Q: The target is a HEPN domain-containing protein from Campylobacter concisus: MKEEELKKFHKDIFELNNAIKELSANPDSKPETINYLTKFIVLQMSGYIDKYIIYLISEFCDRKLETEEAKKFISSHTEKLTNMKSENIKSLFKKFNANWIKNISEHQWISLDEIVKTRHNVAHCKDTDIRLADYMDHFEKTVHTLKIIKNNMI

The starting design is a 91-residue minibinder: MRKRLKSLAKSVEEMIEESDNEDERDRLKIVVDKLKMAIKAKNKKAIYDQLVEAAKVLLEMMANSDDEEVQRELGKAITELVKVMAELQRS

Structure prediction before any mutation:
Amino acid sequence: MKEEELKKFHKDIFELNNAIKELSANPDSKPETINYLTKFIVLQMSGYIDKYIIYLISEFCDRKLETEEAKKFISSHTEKLTNMKSENIKSLFKKFNANWIKNISEHQWISLDEIVKTRHNVAHCKDTDIRLADYMDHFEKTVHTLKIIKNNMI
Amino acid sequence: MRKRLKSLAKSVEEMIEESDNEDERDRLKIVVDKLKMAIKAKNKKAIYDQLVEAAKVLLEMMANSDDEEVQRELGKAITELVKVMAELQRS
């Protein structure tokens, strides 16, 4: 869970967006195929959110905790975080320090929740009207939100 | 392109070797077969069709998996596959 891995993951999501747009422009591409790939990038966006949160906690623990037992305890409870929507993120960080989630608007939380909610729906069906550009916008707003949290934790 | 597809097939074969789940291994073998068929195919449409089939299997596996490590490895494989599909379209 290193910062360079997160940067590569972020870059891969942008490259996926470009690749899906190219495939969508090809008249030989079936709408069903494009829909599958659009669902896939939303899954990747949600995964990125989860990994970023794990990274933030891991980085904090590495800087502030001195005992390996405490680090291992926190790591064991956070390494499998998944489907982190705004309610879960707020609850988690408030247990550490409520100031870490300050200066984040409700609109920013809503954008994050759109990604995580859609990820859940994608995993169980069948929603065909996901607009790639809308979710890229949600994703970039969410990346900004995560960076605000990171800066609050310094 | 064929080098990228061979490398991807090898990555999926490594996933097969590491998997303890028989259904997972069976599905990954289907993916390897589709990638090998794409490597042998003589025209862009035949290659593309095989890559689409491989992608569908990987996506279904990812959607049904509860294992974060499996999801991460599947995500990397699908990402590379989509990039190859876009590269094929440009060639």

How does it sit?

A: All structures and binding outcomes here come from computation, not measurement. The binder uses its third and fourth helices. From helix 3, Val52, Lys56, Leu59 and Met62 cover target Thr33, Tyr36, Phe40 and Leu43. Helix 4 lies against target Leu16, Ala19, Leu23, Leu37 and Phe40, with salt bridges to Asp12, Glu15 and Glu22.

Q: What does Y48W+T79S+A86I do to the binder?

A: Tyr48 grazes target Leu23, Ser29 and Thr33, Thr79 grazes Leu16, Phe40 and Gln44, and Ala86 rests on Ala19. The variant ranks far lower and is dropped. It has no reliable pose, so contacts cannot explain the loss.

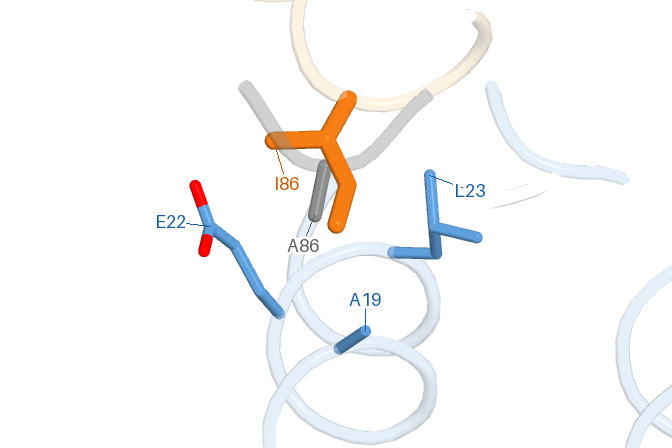
A86I near target Ala19, Glu22 and Leu23, with the old side chain gray, the new one orange and target residues blue. In every panel, a dashed line is a polar contact in that particular model; the discussion ignores those that don't recur across predictions.

Q: And A55V?

A: Ala55, in helix 3, has no lasting target contact. Predicted binding is improved, making this the best design so far. Valine just reaches target Leu37, probably filling a little hydrophobic space.

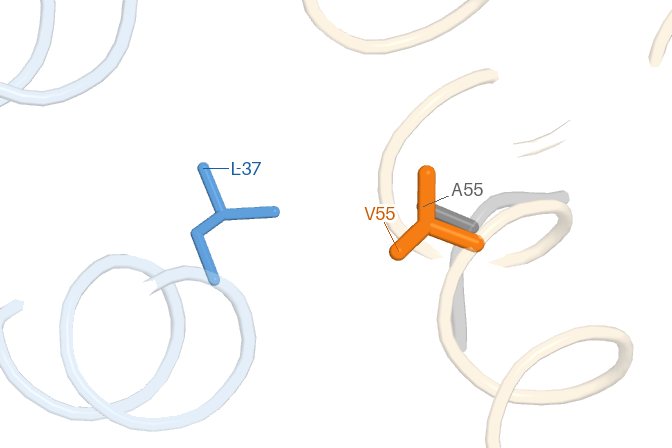
A55V beside target Leu37.

Q: What about adding E68N+I78W+Q89K?

A: In helix 4, Glu68 pairs with target Lys51, Ile78 meets Phe40, and Gln89 touches Leu23 while hydrogen-bonding to Asn26 and the Glu22 backbone. Predicted binding is essentially unchanged, so none is kept. Asn68 hydrogen-bonds to target Lys51 and nearby backbone, Trp78 adds target Leu37, and Lys89 loses the Glu22 bond. Gains and losses may cancel.

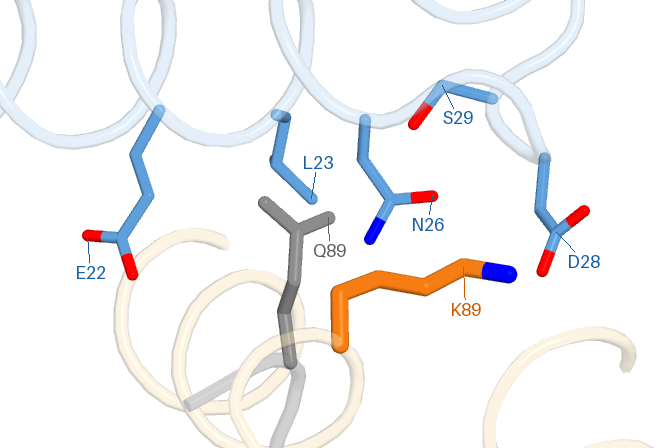
Q89K near target Glu22, Leu23 and Asn26.

Q: How does V52T+I78Q fare?

A: Val52 sits against target Thr33, and Ile78 against Phe40. The modelled interaction gets stronger, and both mutations join A55V. Thr52 hydrogen-bonds to target Thr33 and reaches Tyr36, Gln78 stays on Phe40, and binder Asp49 gains a salt bridge to target Lys30. Threonine offers a hydroxyl within valine's shape, which plausibly helps, though neither mutation is tested alone.

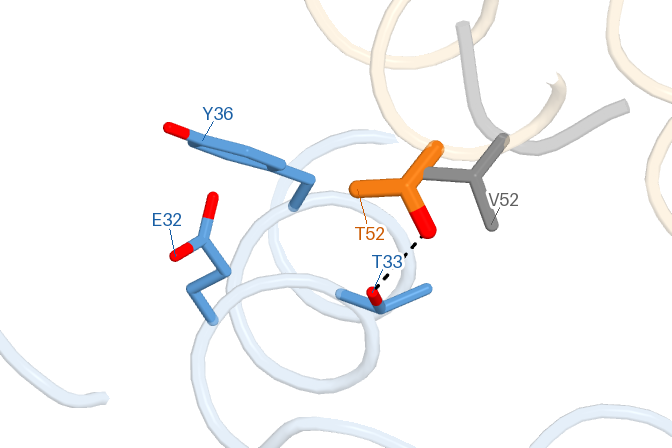
V52T near target Glu32, Thr33 and Tyr36.

Q: What happens with Q78P+Q89N?

A: Gln78 contacts target Phe40, while Gln89 spans Glu22, Leu23 and Asn26. Predicted binding is greatly reduced, and the pair is discarded. Pro78 still meets target Phe40, but Asn89 keeps only Asn26. Proline, lacking a backbone NH, may disturb helix 4, and the shorter asparagine could also contribute.

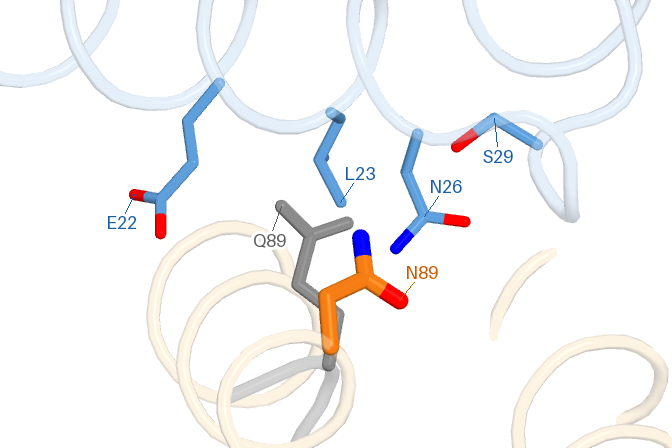
Q89N near target Glu22, Leu23 and Asn26.

Q: And Y48H+V55Q+A86S?

A: Tyr48, Val55 and Ala86 lie against target Leu23, Leu37 and Ala19, respectively. This is expected to be a much weaker binder. His48 only brushes target Ser29, Gln55 stays on Leu37, and Ser86 adds a hydrogen bond to Glu22, while binder Thr52 loses its own. More polar side chains may suit these nonpolar partners poorly.

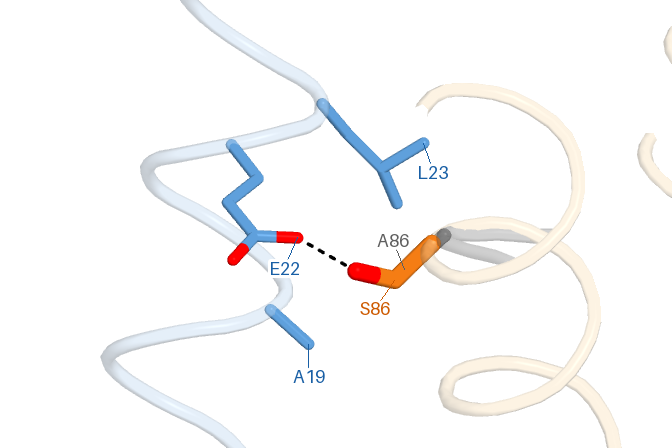
A86S near target Ala19, Glu22 and Leu23.

Q: What comes of D49Y+K56L+R72E?

A: Asp49 pairs with target Lys30, Lys56 lies along Tyr36, and Arg72 is near the similarly charged Lys51. The variant ranks lower. Leu56 keeps target Tyr36, but Tyr49 finds no steady partner and Glu72 scarcely reaches Lys51. Losing the Asp49 salt bridge and the Thr52 hydrogen bond may outweigh any relief from repulsion.

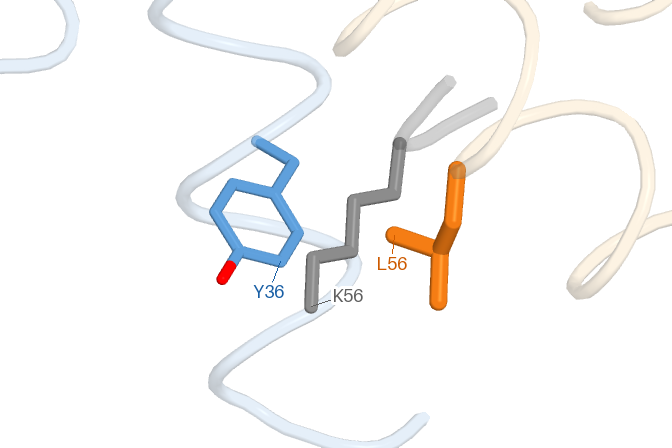
K56L beside target Tyr36.

Q: What does K6R do?

A: Lys6, in helix 1, makes no regular contact with the target. Predicted binding stays about level, and lysine remains. Arginine makes none either, presumably because it lies outside the interface.

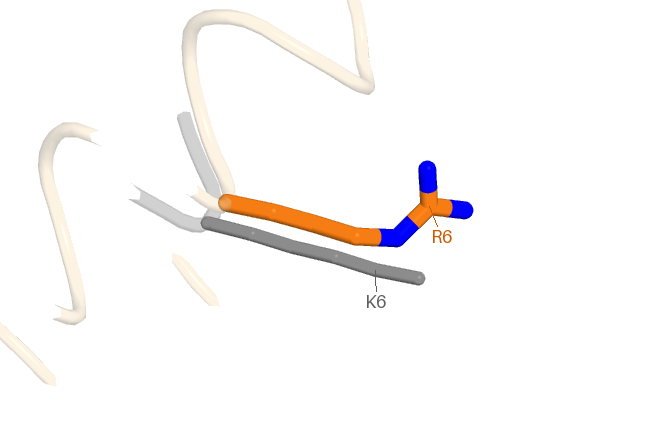
K6R, with no target residue close enough to draw.

Q: And Q78K?

A: Gln78 rests on target Phe40. The modelled interaction gets much weaker. Lys78 touches target Phe40 and Gln44, but the pose shifts, breaking the Asp49 salt bridge, the Thr52 hydrogen bond and the contact of Val55 with target Leu37. This hydrophobic patch probably accommodates a neutral amide more easily than a charge.

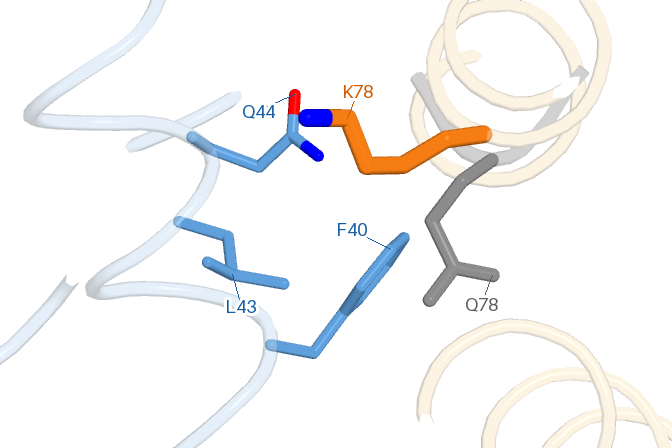
Q78K near target Phe40, Leu43 and Gln44, with the old binder laid onto the new pose.

Q: How about K56R+A86V+L88F?

A: Lys56 contacts target Tyr36, Ala86 contacts Ala19, and Leu88 has no steady partner. Predicted binding is improved, and all three enter the best design so far. Arg56 keeps target Tyr36, Val86 covers both Ala19 and Leu23, and Phe88 stays off the target. Valine's extra hydrophobic contact is a plausible reason, but its share cannot be separated.

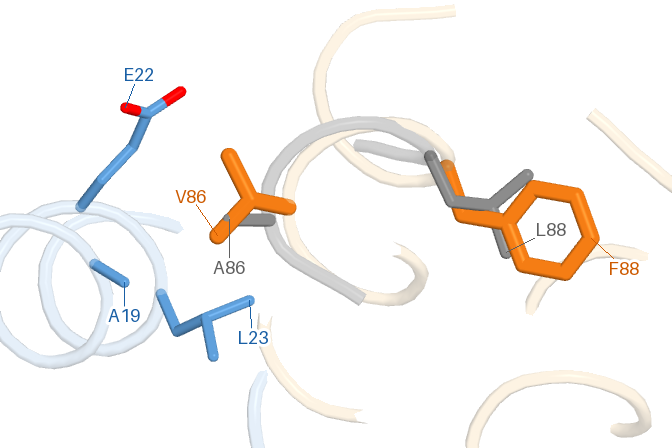
A86V and L88F, with target Ala19, Glu22 and Leu23.

Q: What follows from E68P+Q89A?

A: Glu68 forms a salt bridge with target Lys51, while Gln89 bonds to the Glu22 backbone and touches Leu23 and Asn26. The variant ranks about the same and is not adopted. Pro68 meets target Lys80, and Ala89 holds Asn26 through contact and a backbone hydrogen bond. The lost polar links seem dispensable or compensated.

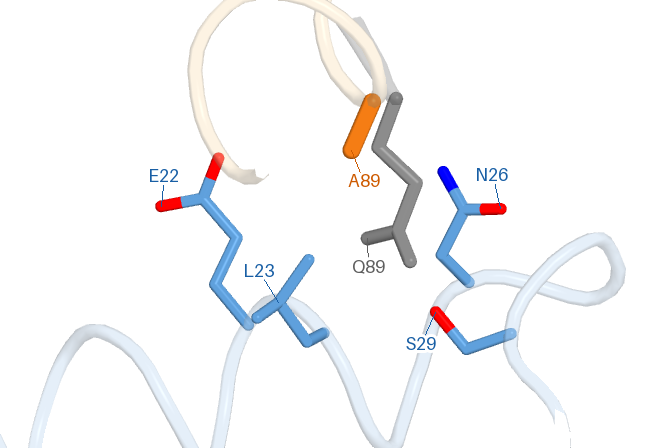
Q89A near target Glu22, Leu23 and Asn26.

Q: And R56M+L59I?

A: Arg56 lies on target Tyr36, and Leu59 nestles among Tyr36, Lys39, Phe40 and Leu43. Predicted binding is sharply reduced. Met56 adds target Glu32, while Ile59 gains Leu37 but loses Lys39 and Leu43. Isoleucine branches closer to the backbone and may fit less well, though removing arginine could matter too.

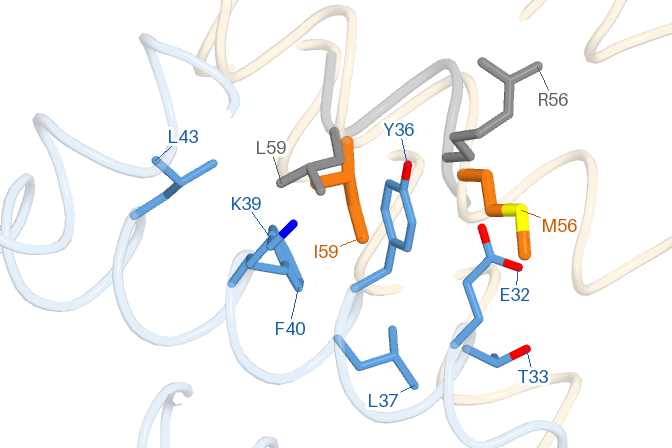
L59I and R56M near target Glu32, Tyr36, Lys39, Phe40 and Leu43.

Q: What about Q89A alone?

A: Gln89 again starts against target Glu22, Leu23 and Asn26. Predicted binding is effectively unchanged, so glutamine stays. Alanine retains only target Asn26, while binder Arg90 settles against Glu22. The glutamine side chain apparently adds little overall.

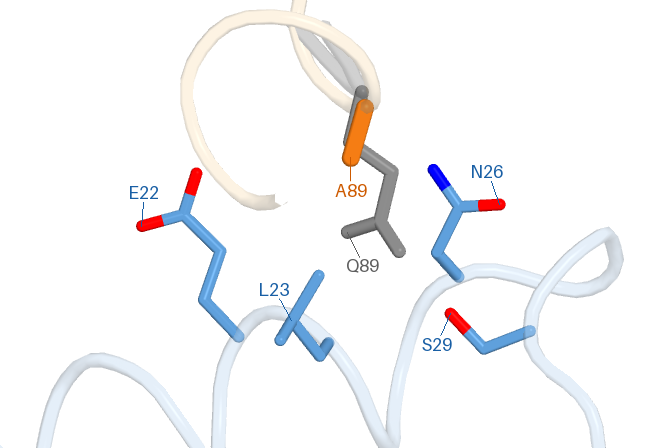
Q89A alone, near target Glu22, Leu23 and Asn26.

Q: And G75S?

A: Gly75, in helix 4, lightly touches target Phe40. The modelled interaction holds about steady, and the mutation is left out. Serine hydrogen-bonds to target Gln44, but binder Val55 loses Tyr36. The new bond may merely replace bonds to water.

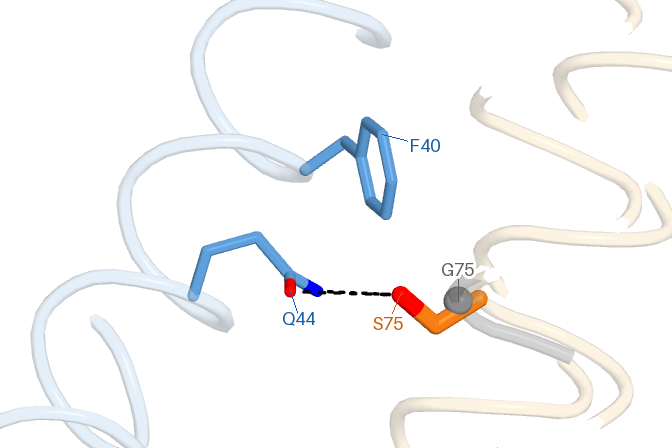
G75S near target Phe40 and Gln44.

Q: How does V55W+M62L+Q89I compare?

A: Val55 touches target Tyr36 and Leu37, Met62 touches Phe40 and Leu43, and Gln89 spans Glu22, Leu23 and Asn26. It ranks far below the best design so far. Trp55 loses target Tyr36, Leu62 keeps both partners, and Ile89 loses the Glu22 bond. These modest differences do not explain so large a drop, though tryptophan may be too bulky.

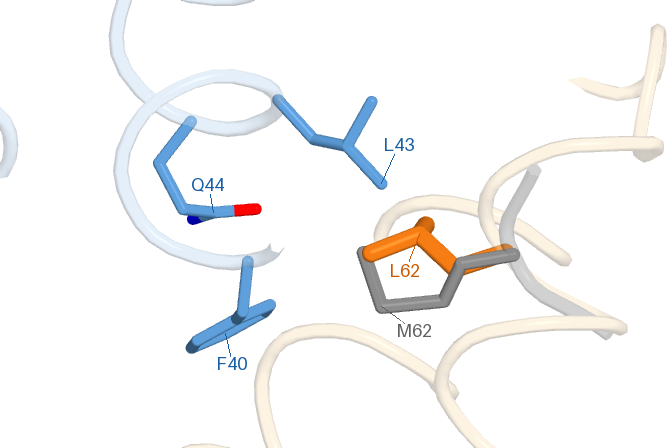
M62L near target Phe40, Leu43 and Gln44.

Q: What of V55Q+R56Q+R90H?

A: Val55 meets target Tyr36 and Leu37, Arg56 meets Tyr36, and Arg90 pairs with Glu22. A weaker binder is expected. Those partners remain, with Gln56 hydrogen-bonding to target Tyr36 and His90 to Glu22. The new bonds may not repay a lost salt bridge and an amide beside target Leu37.

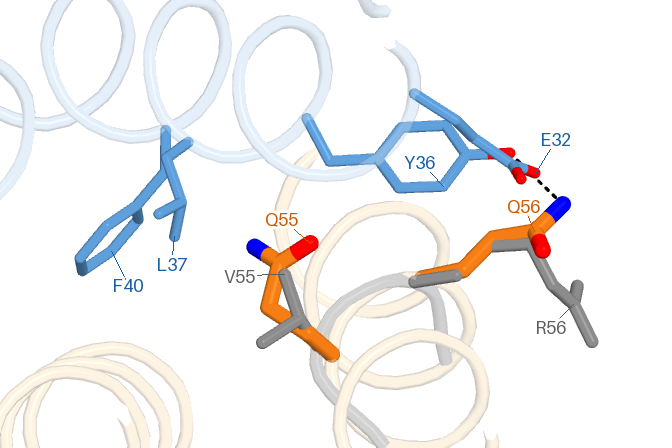
V55Q and R56Q near target Glu32, Tyr36, Leu37 and Phe40.

Q: And Y48W+R90F?

A: Tyr48 lies against target Thr33 and the loop residues Ser29 and Lys30, and Arg90 pairs with Glu22. The modelled interaction gets far weaker. Trp48 moves to target Leu23, and Phe90 touches Glu22 without balancing its charge. Losing the loop contacts, the salt bridge or both could be responsible.

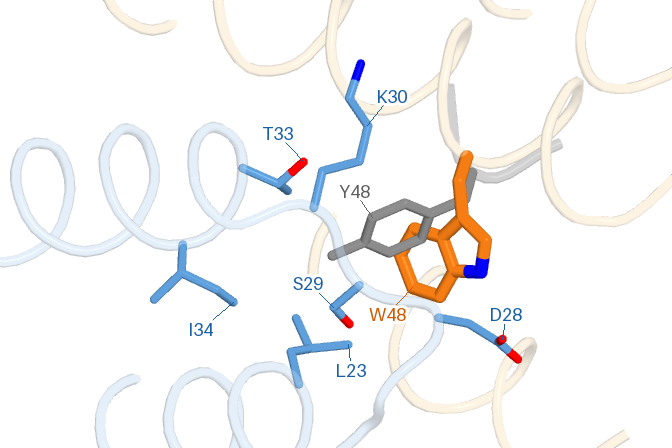
Y48W near target Leu23, Ser29, Lys30 and Thr33.

Q: Which design is best overall?

A: The one carrying V52T+A55V+K56R+I78Q+A86V+L88F, which ranks far higher than the start and has a confidently predicted interface: MRKRLKSLAKSVEEMIEESDNEDERDRLKIVVDKLKMAIKAKNKKAIYDQLTEAVRVLLEMMANSDDEEVQRELGKAQTELVKVMVEFQRS

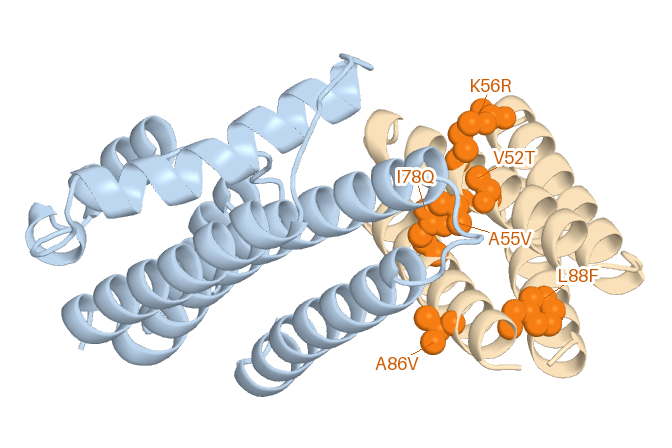
The final complex, target pale blue and binder pale orange, with side chains that differ from the start as orange spheres.

Q: What does this target want from a binder?

A: The predictions favor two helices covering its hydrophobic face. Binder Leu59 and Met62 cover target Phe40 and Leu43, Val55 and Val82 meet Leu37, and Met85 and Val86 meet Leu23. Valine at 55 is the only gain shown by a single mutation.

Around that core, they favor Thr52 bonding to target Thr33, Tyr48 against the neighboring loop, Arg56 on target Tyr36, and complementary charges, with Asp49 facing target Lys30 and Arg90 facing Glu22. Binder position 78 suits a neutral residue such as glutamine, while 89 tolerates alanine.

The clearest thing to avoid is lysine at 78. Combined mutations also argue, less directly, against proline there, tryptophan at 48 or 55, glutamine at 55, isoleucine at 59, and giving up the Asp49 or Arg90 salt bridge.